Student: The target is DNA-deoxyinosine glycosylase from Bacillota.

Target sequence: MDRIEAFEPIFGENPKILILGSMPSVKSLENMEYYGHGRNQFWRIMGDLFGFDRYDDYDLRKRMIIENNIALWDVIASCERKGSLDRDIKNAKYNDIIGFIKDNPSIDKIVLNGGKAGGIYRKQFAAYLPHLESFVLYSTSPANAIPYERKYEQWKTIKDWGINDGL

Starting minibinder: DLLEMIELTIEEFEREYPEGDENMKEVLEKYKELAEKVKRGEGSLEEQEKEALEIAEELEKREDELAREEGLSESSREEYQ

Modelled complex:
């Protein structure tokens, strides 16, 4: 069984929000883009919040979220998969979320994209980061049949969290 | 439309949660049952959307529970002690 590795984090100088998924989908790994499955709603939501189109160039999309003080990572750094199946995760190694927060002390909110990321974060990391608020939001995954408007309604709460107020 | 969204979701669900996955089997069957109800015109659109939301919330809860159960393995605990 092949061992797969997640992406390096995307972040700027002073991120305020860290958004954590669980592990890139097969399609995201093929495209080498965070949330790179065409039916994943993440980039649609970010575009509607921050003023870009989900089909804009990936480098532009990354710049837009960085400019809004958002960092992206996943809770799983690497894992093993059996056969052709994406979900039978074995021997997971987690990313050093605690170290990342230490290196990026401007982060004051953690957003968990879906219940899997949320469960791992609460089990493995939350006790070591008691000063950070964390929020589990509806997964943007295409495997989740939540109408876009319901996802957007929940996710839009992050818009004001990235605003720089000179502090 | 809602039926198209549910049918595409079933396709992605089957790819992500393989046939025979006991933990997610019930969720997949609920999506399939909802698709059939929508095809038959059972319930209002609002009722159908509410059921879709309930299934999605159950999926999120099961993923959360599974992630916490897997974190109880001895190898996972040793890494953090």
């Amino acid at each position: 069984m092949d061992r797969i590795e997640a992406f390096e984090p995307i972040f700027g100088e002073n991120p305020k929000i860290l958004i954590l998924g669980s592990m890139p989908s097969v399609k995201s790994l093929e495209n080498m883009e965070y949330y790179g499955h065409g039916r994943n709603q993440f980039w649609r939501i970010m575009g509607d919040l921050f003023g870009f189109d989900r089909y804009d160039d990936y480098d532009l999309r990354k710049r837009m979220i960085i400019e809004n003080n958002i960092a992206l990572w996943d809770v799983i750094a690497s894992c093993e998969r059996k056969g052709s199946l994406d979900r039978d995760i074995k021997n997971a190694k987690y990313n050093d979320i605690i170290g990342f927060i230490k290196d990026n002390p401007s982060i004051d909110k953690i957003v968990l994209n879906g219940g899997k990321a949320g469960g791992i974060y609460r089990k493995q990391f939350a006790a070591y980061l008691p000063h950070l608020e964390s929020f589990v939001l509806y997964s943007t995954s295409p495997a989740n049949a939540i109408p876009y408007e319901r996802k957007y309604e929940q996710w839009k709460t992050i818009k004001d969290w990235g605003i720089n107020d000179g502090l | 439309d809602l039926l198209e969204m549910i049918e595409l979701t079933i396709e992605e669900f089957e790819r992500e949660y393989p046939e025979g996955d006991e933990n997610m089997k019930e969720v997949l069957e609920k999506y399939k049952e909802l698709a059939e109800k929508v095809k038959r015109g059972e319930g209002s659109l609002e009722e159908q959307e509410k059921e879709a939301l309930e299934i999605a919330e159950e999926l999120e809860k099961r993923e959360d529970e599974l992630a916490r159960e897997e974190g109880l393995s001895e190898s996972s605990r040793e890494e953090y002690q």

Tutor: Every structure and binding verdict here is computed, with no measurement behind it.

Student: Binder A52, in helix 3, grazes target A145. Is A52G positive, negative or null for predicted affinity?

Tutor: Negative, most likely. The mutant finds no reliable pose, perhaps because glycine loosens the helix. The starting design remains our template.

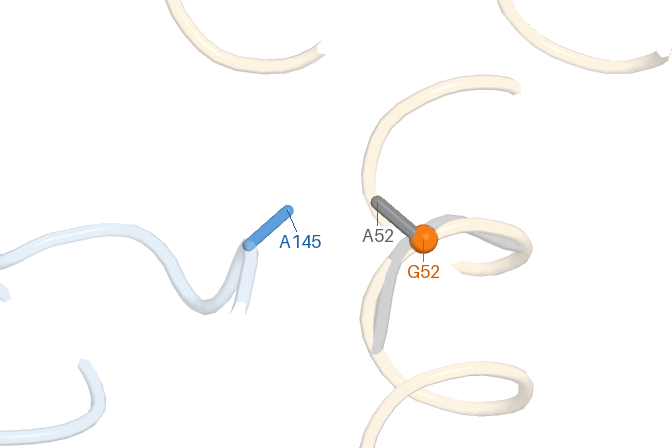
A52G near target A145, laid onto the earlier pose, with the old side chain gray, the new orange and target residues blue. Here and below, any dashes link polar atoms that lie close in one sampled model; the text goes by what most predictions agree on, which may be fewer bonds.

Student: Y31, in helix 2, hydrogen-bonds to the backbone of target A145, and E63, in helix 3, rests on target K116. Does Y31D/E63A improve binding?

Tutor: No, it is predicted to be worse, with no dependable pose. Both side chains get shorter, and either loss could be responsible.

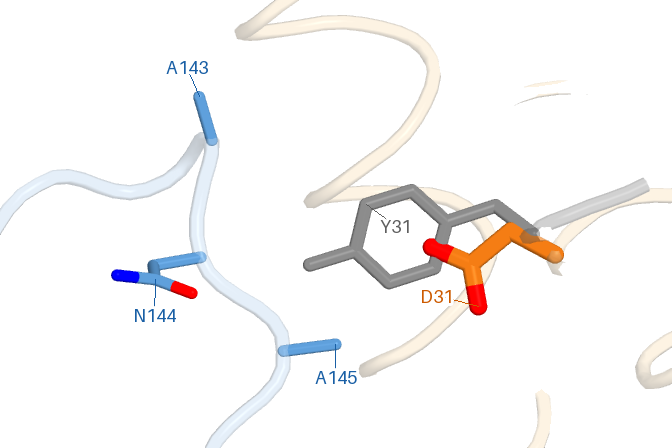
Y31D laid onto the earlier pose, near target A143, N144 and A145.

Student: D64, in helix 3, touches target G115, hydrogen-bonds to G119's backbone and salt-bridges to R122. Is D64F better, worse or a tie?

Tutor: Predicted better, making it the template. The ring lies across target G115, G118, G119 and R122. Glycines leave a helix surface exposed, and covering it apparently outweighs the lost polar bonds.

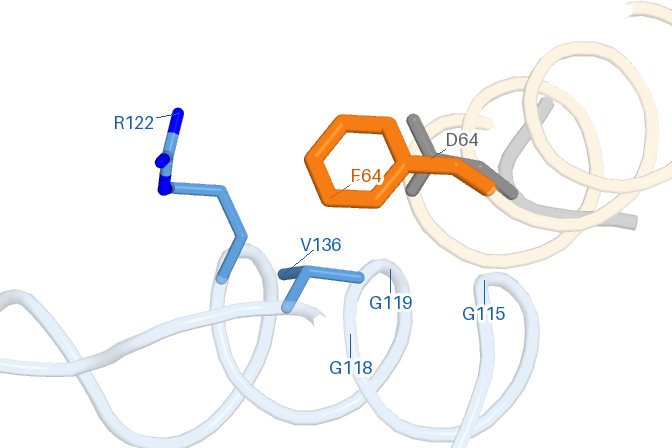
D64F with target G115, G118, G119, R122 and V136.

Student: Nearby E60 hydrogen-bonds to target N144 and the backbones of G115 and S139. How would you rate E60M?

Tutor: Positive, most likely, and we keep it. The pose shifts, M60 meets target Y138, and binder T9 bonds to the backbone of target N144 and A145. Methionine may avoid the cost of burying a charge.

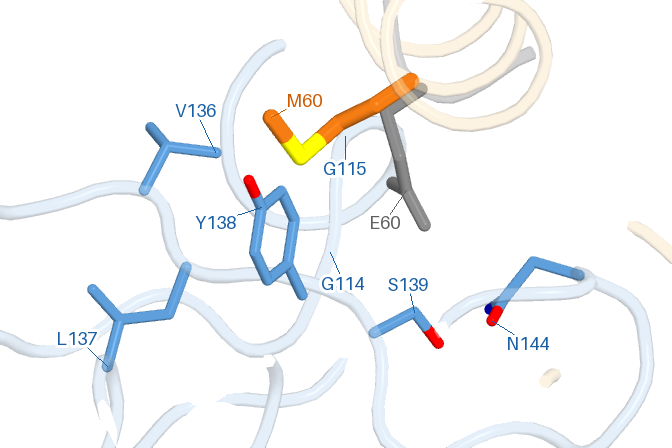
E60M with target G115, Y138, S139 and N144.

Student: E79, in the binder's tail, has no stable target contact. Does E79H help?

Tutor: No, predicted binding is about the same. The pose moves, but histidine finds no lasting partner either. The template stands.

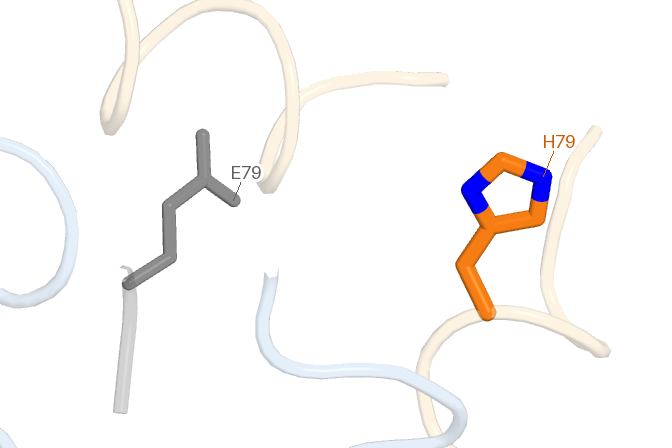
E79H, with the old binder laid onto the new pose and no target residue close enough to draw.

Student: E16, in helix 1, lacks a consistent partner. In helix 3, L53 touches target Y138 and I146, and R68 touches target G119, R122 and K123. Your verdict on E16Q/L53V/R68E?

Tutor: Better in the prediction, so all three carry forward. Q16 brushes the target loop around R87, V53 meets target R150, and E68 salt-bridges to target R122. Replacing repulsion with attraction plausibly helps, but no mutation is isolated here.

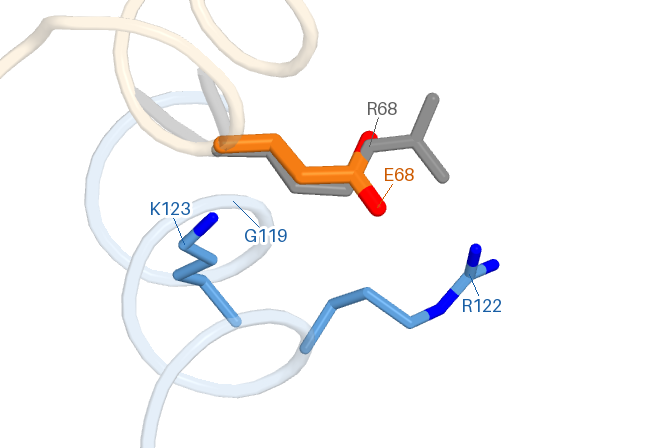
R68E with target G119, R122 and K123.

Student: E57, in helix 3, leans on target Y138 and hydrogen-bonds to it. Which way does E57W go?

Tutor: Negative, most likely. Tryptophan still touches Y138 but loses the bond, suggesting that contact alone is insufficient.

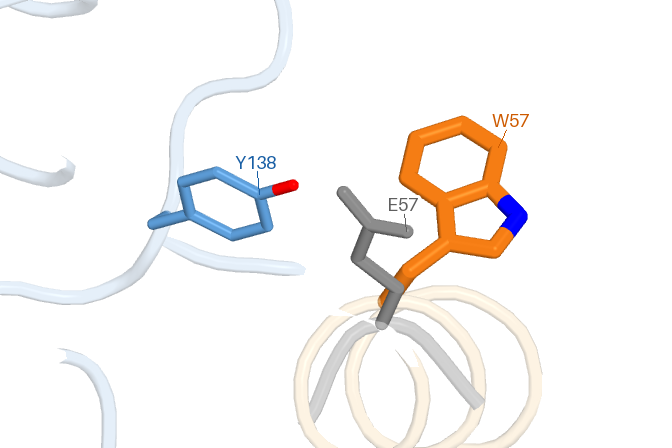
E57W beside target Y138.

Student: F64 covers the target's glycine patch and V136, while S76, in the tail, skims target A92 and Y94. Does F64W/S76F make a better binder?

Tutor: No, the model gives a worse one. W64 reaches the same partners and F76 meets Y94, but binder L72 leaves Y94 and T9 loses its bond to target A145. Either mutation could be the cause.

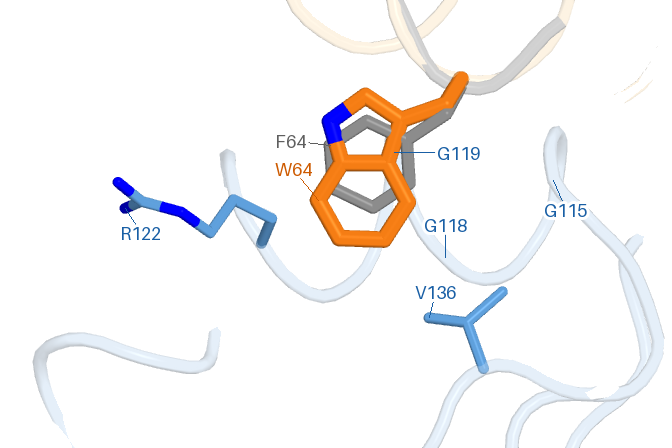
F64W with target G115, G118, G119, R122 and V136.

Student: V53 touches target R150, F64 covers the glycines, and tail residue S73 grazes target A92. Better, worse or tie for V53L/F64W/S73Q?

Tutor: Predicted far worse. L53 returns to target Y138 and I146, W64 adds no partners, Q73 has no lasting contact, and binder L72 again leaves target Y94. F64W is suspect, appearing in both mutants, but is never tried alone.

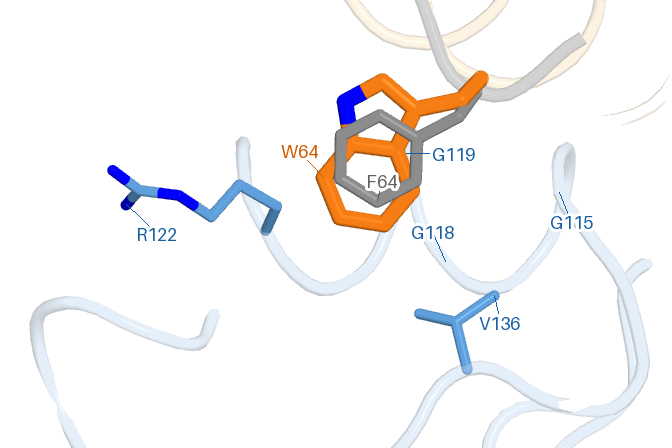
F64W in the triple mutant, with target G115, G118, G119, R122 and V136.

Student: M5, in helix 1, lies against target A145, I146 and P147, and S76 still skims target A92 and Y94. How do you rate M5D/S76G?

Tutor: Positive, most likely, giving a new template. In a shifted pose, D5 salt-bridges to target R39, while G76 has no stable contact. Binder Q16 and Y31 gain hydrogen bonds to target K116 and the N144 backbone, respectively. The charge pair may help, as may a more flexible tail.

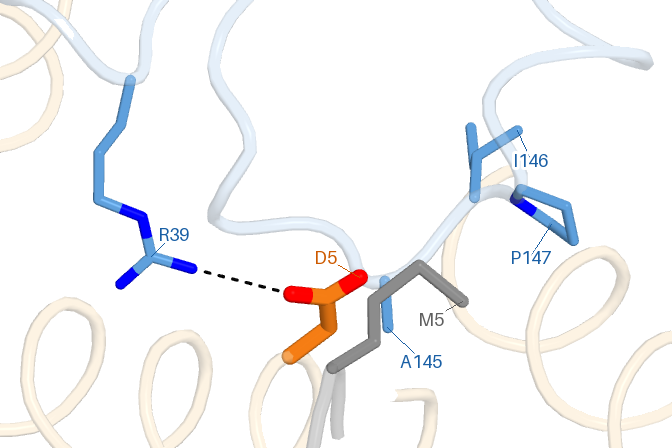
M5D with target R39, A145, I146 and P147.

Student: A52 now lightly touches target N144 and A145. Does A52L strengthen binding?

Tutor: No, it is predicted to be far weaker. Leucine presses on A145, the pose shifts, and binder D5 loses its salt bridge. There seems to be little spare room.

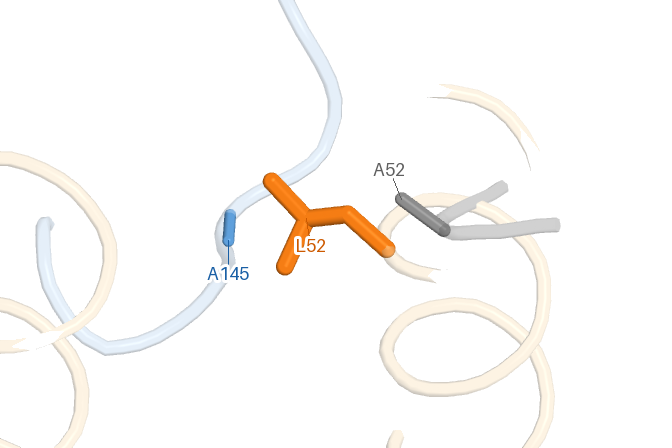
A52L beside target A145.

Student: T9, in helix 1, contacts target A143 and N144 and hydrogen-bonds to the N144 and A145 backbone. What label does T9A get?

Tutor: Far worse, as modelled. Alanine touches A143 and A145 but has no hydroxyl to bond with. The pose moves, and binder D5, Q16 and Y31 lose their polar links, so threonine probably holds this region in register.

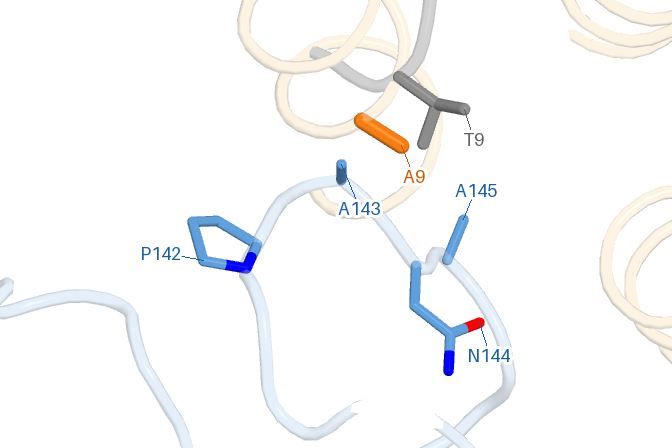
T9A with target P142, A143, N144 and A145.

Student: A56, in helix 3, sits against target N144 and I146. Positive, negative or null for A56K?

Tutor: Strongly negative, most likely. No convincing pose emerges. A long, charged side chain probably cannot fit where a methyl group nestles.

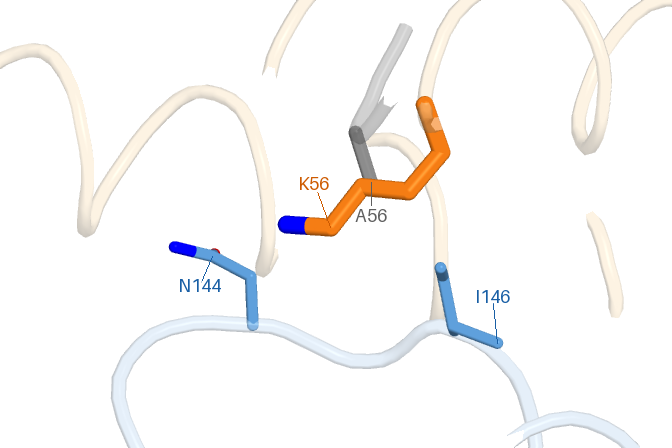
A56K with target N144 and I146.

Student: Back to A52 and its light touch on target N144 and A145. Is A52Q an improvement?

Tutor: No, the predicted binder is far worse. Glutamine hydrogen-bonds to the A145 backbone, yet the pose shifts and D5's salt bridge goes. Considering glycine and leucine too, this position seems to need something small that also favors a helix.

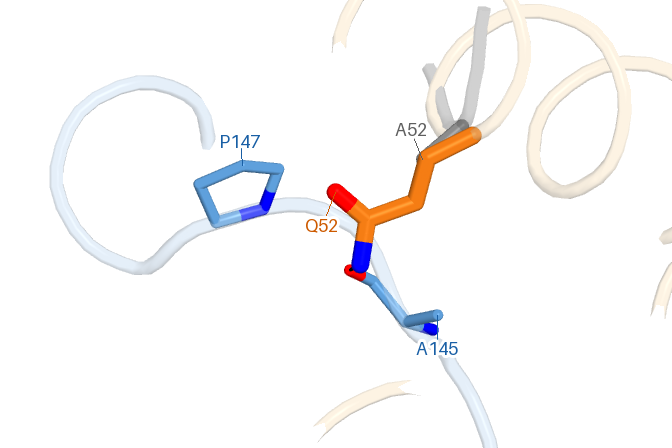
A52Q with target A145 and P147.

Student: R77, in the tail, just brushes target K116. How would you tag R77L?

Tutor: Predicted better, and it joins the template. Leucine settles against target M23, R81 and I89, while binder S75 forms a backbone hydrogen bond with I89. A hydrophobic anchor probably suits this site better than a positive charge near lysine.

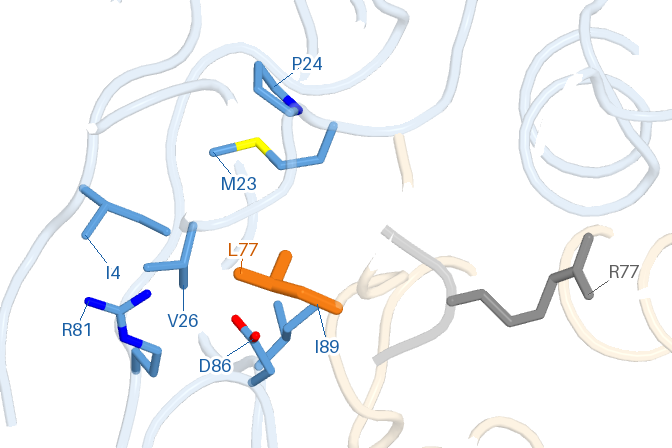
R77L near target M23, R81 and I89, with the old binder laid onto the new pose.

Student: E57 still leans on target Y138 and bonds to it. Your rating for E57S?

Tutor: Strongly negative, most likely. Serine keeps the hydrogen bond but not the packing, and in the shifted pose binder Y31 and A56 lose interactions with target N144. Together with the tryptophan result, this suggests that both glutamate's reach and its polar tip matter.

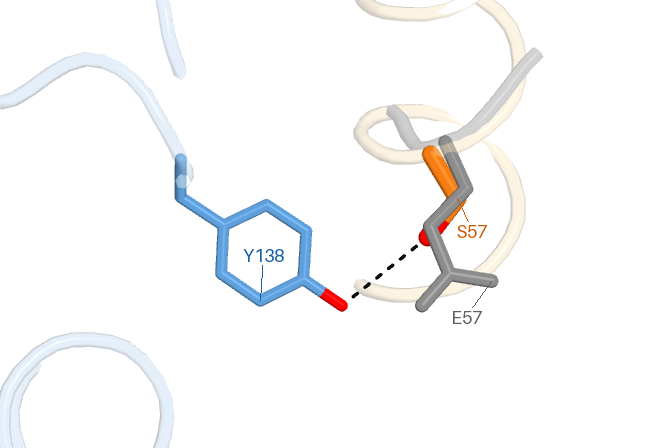
E57S beside target Y138.

Student: Which design comes out best overall?

Tutor: The one carrying M5D/E16Q/L53V/E60M/D64F/R68E/S76G/R77L. It has a confidently modelled interface and is predicted to bind far better than the start.

Final sequence: DLLEDIELTIEEFERQYPEGDENMKEVLEKYKELAEKVKRGEGSLEEQEKEAVEIAEELMKREFELAEEEGLSESGLEEYQ

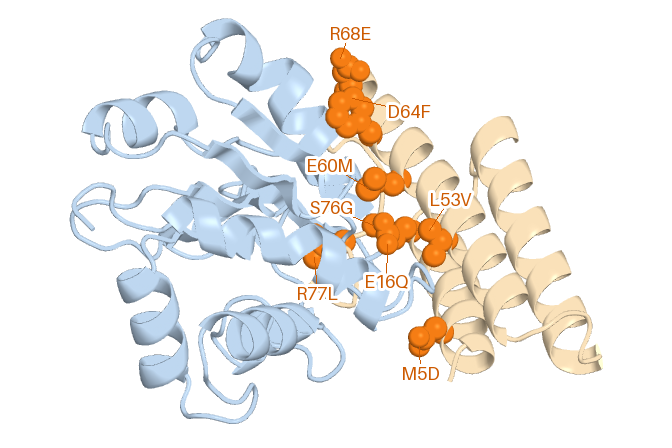
The final complex, with the target pale blue, the binder pale orange and side chains that differ from the start as orange spheres.

Student: So what does this target want from a binder?

Tutor: The predictions favor a close fit around the target's P142–P147 loop, with threonine at binder position 9 to bond its backbone and alanines at 52 and 56. Binder Y31 also bonds to that loop, though it is never changed alone.

They favor hydrophobic side chains at three sites: phenylalanine at 64 over the target's glycines, methionine at 60 by target Y138, and leucine at 77 against target M23 and I89. Position 57 does best with glutamate reaching Y138. Acids at 5 and 68 complement target R39 and R122, although each arrives with other mutations. Binder Y80 and Q81 contact the target extensively in the final model, but their contribution is untested.

The predictions argue against bulk at 52 or 56, glycine at 52, losing the hydroxyl at 9 and replacing E57 with serine or tryptophan. More tentatively, they also disfavor tryptophan at 64.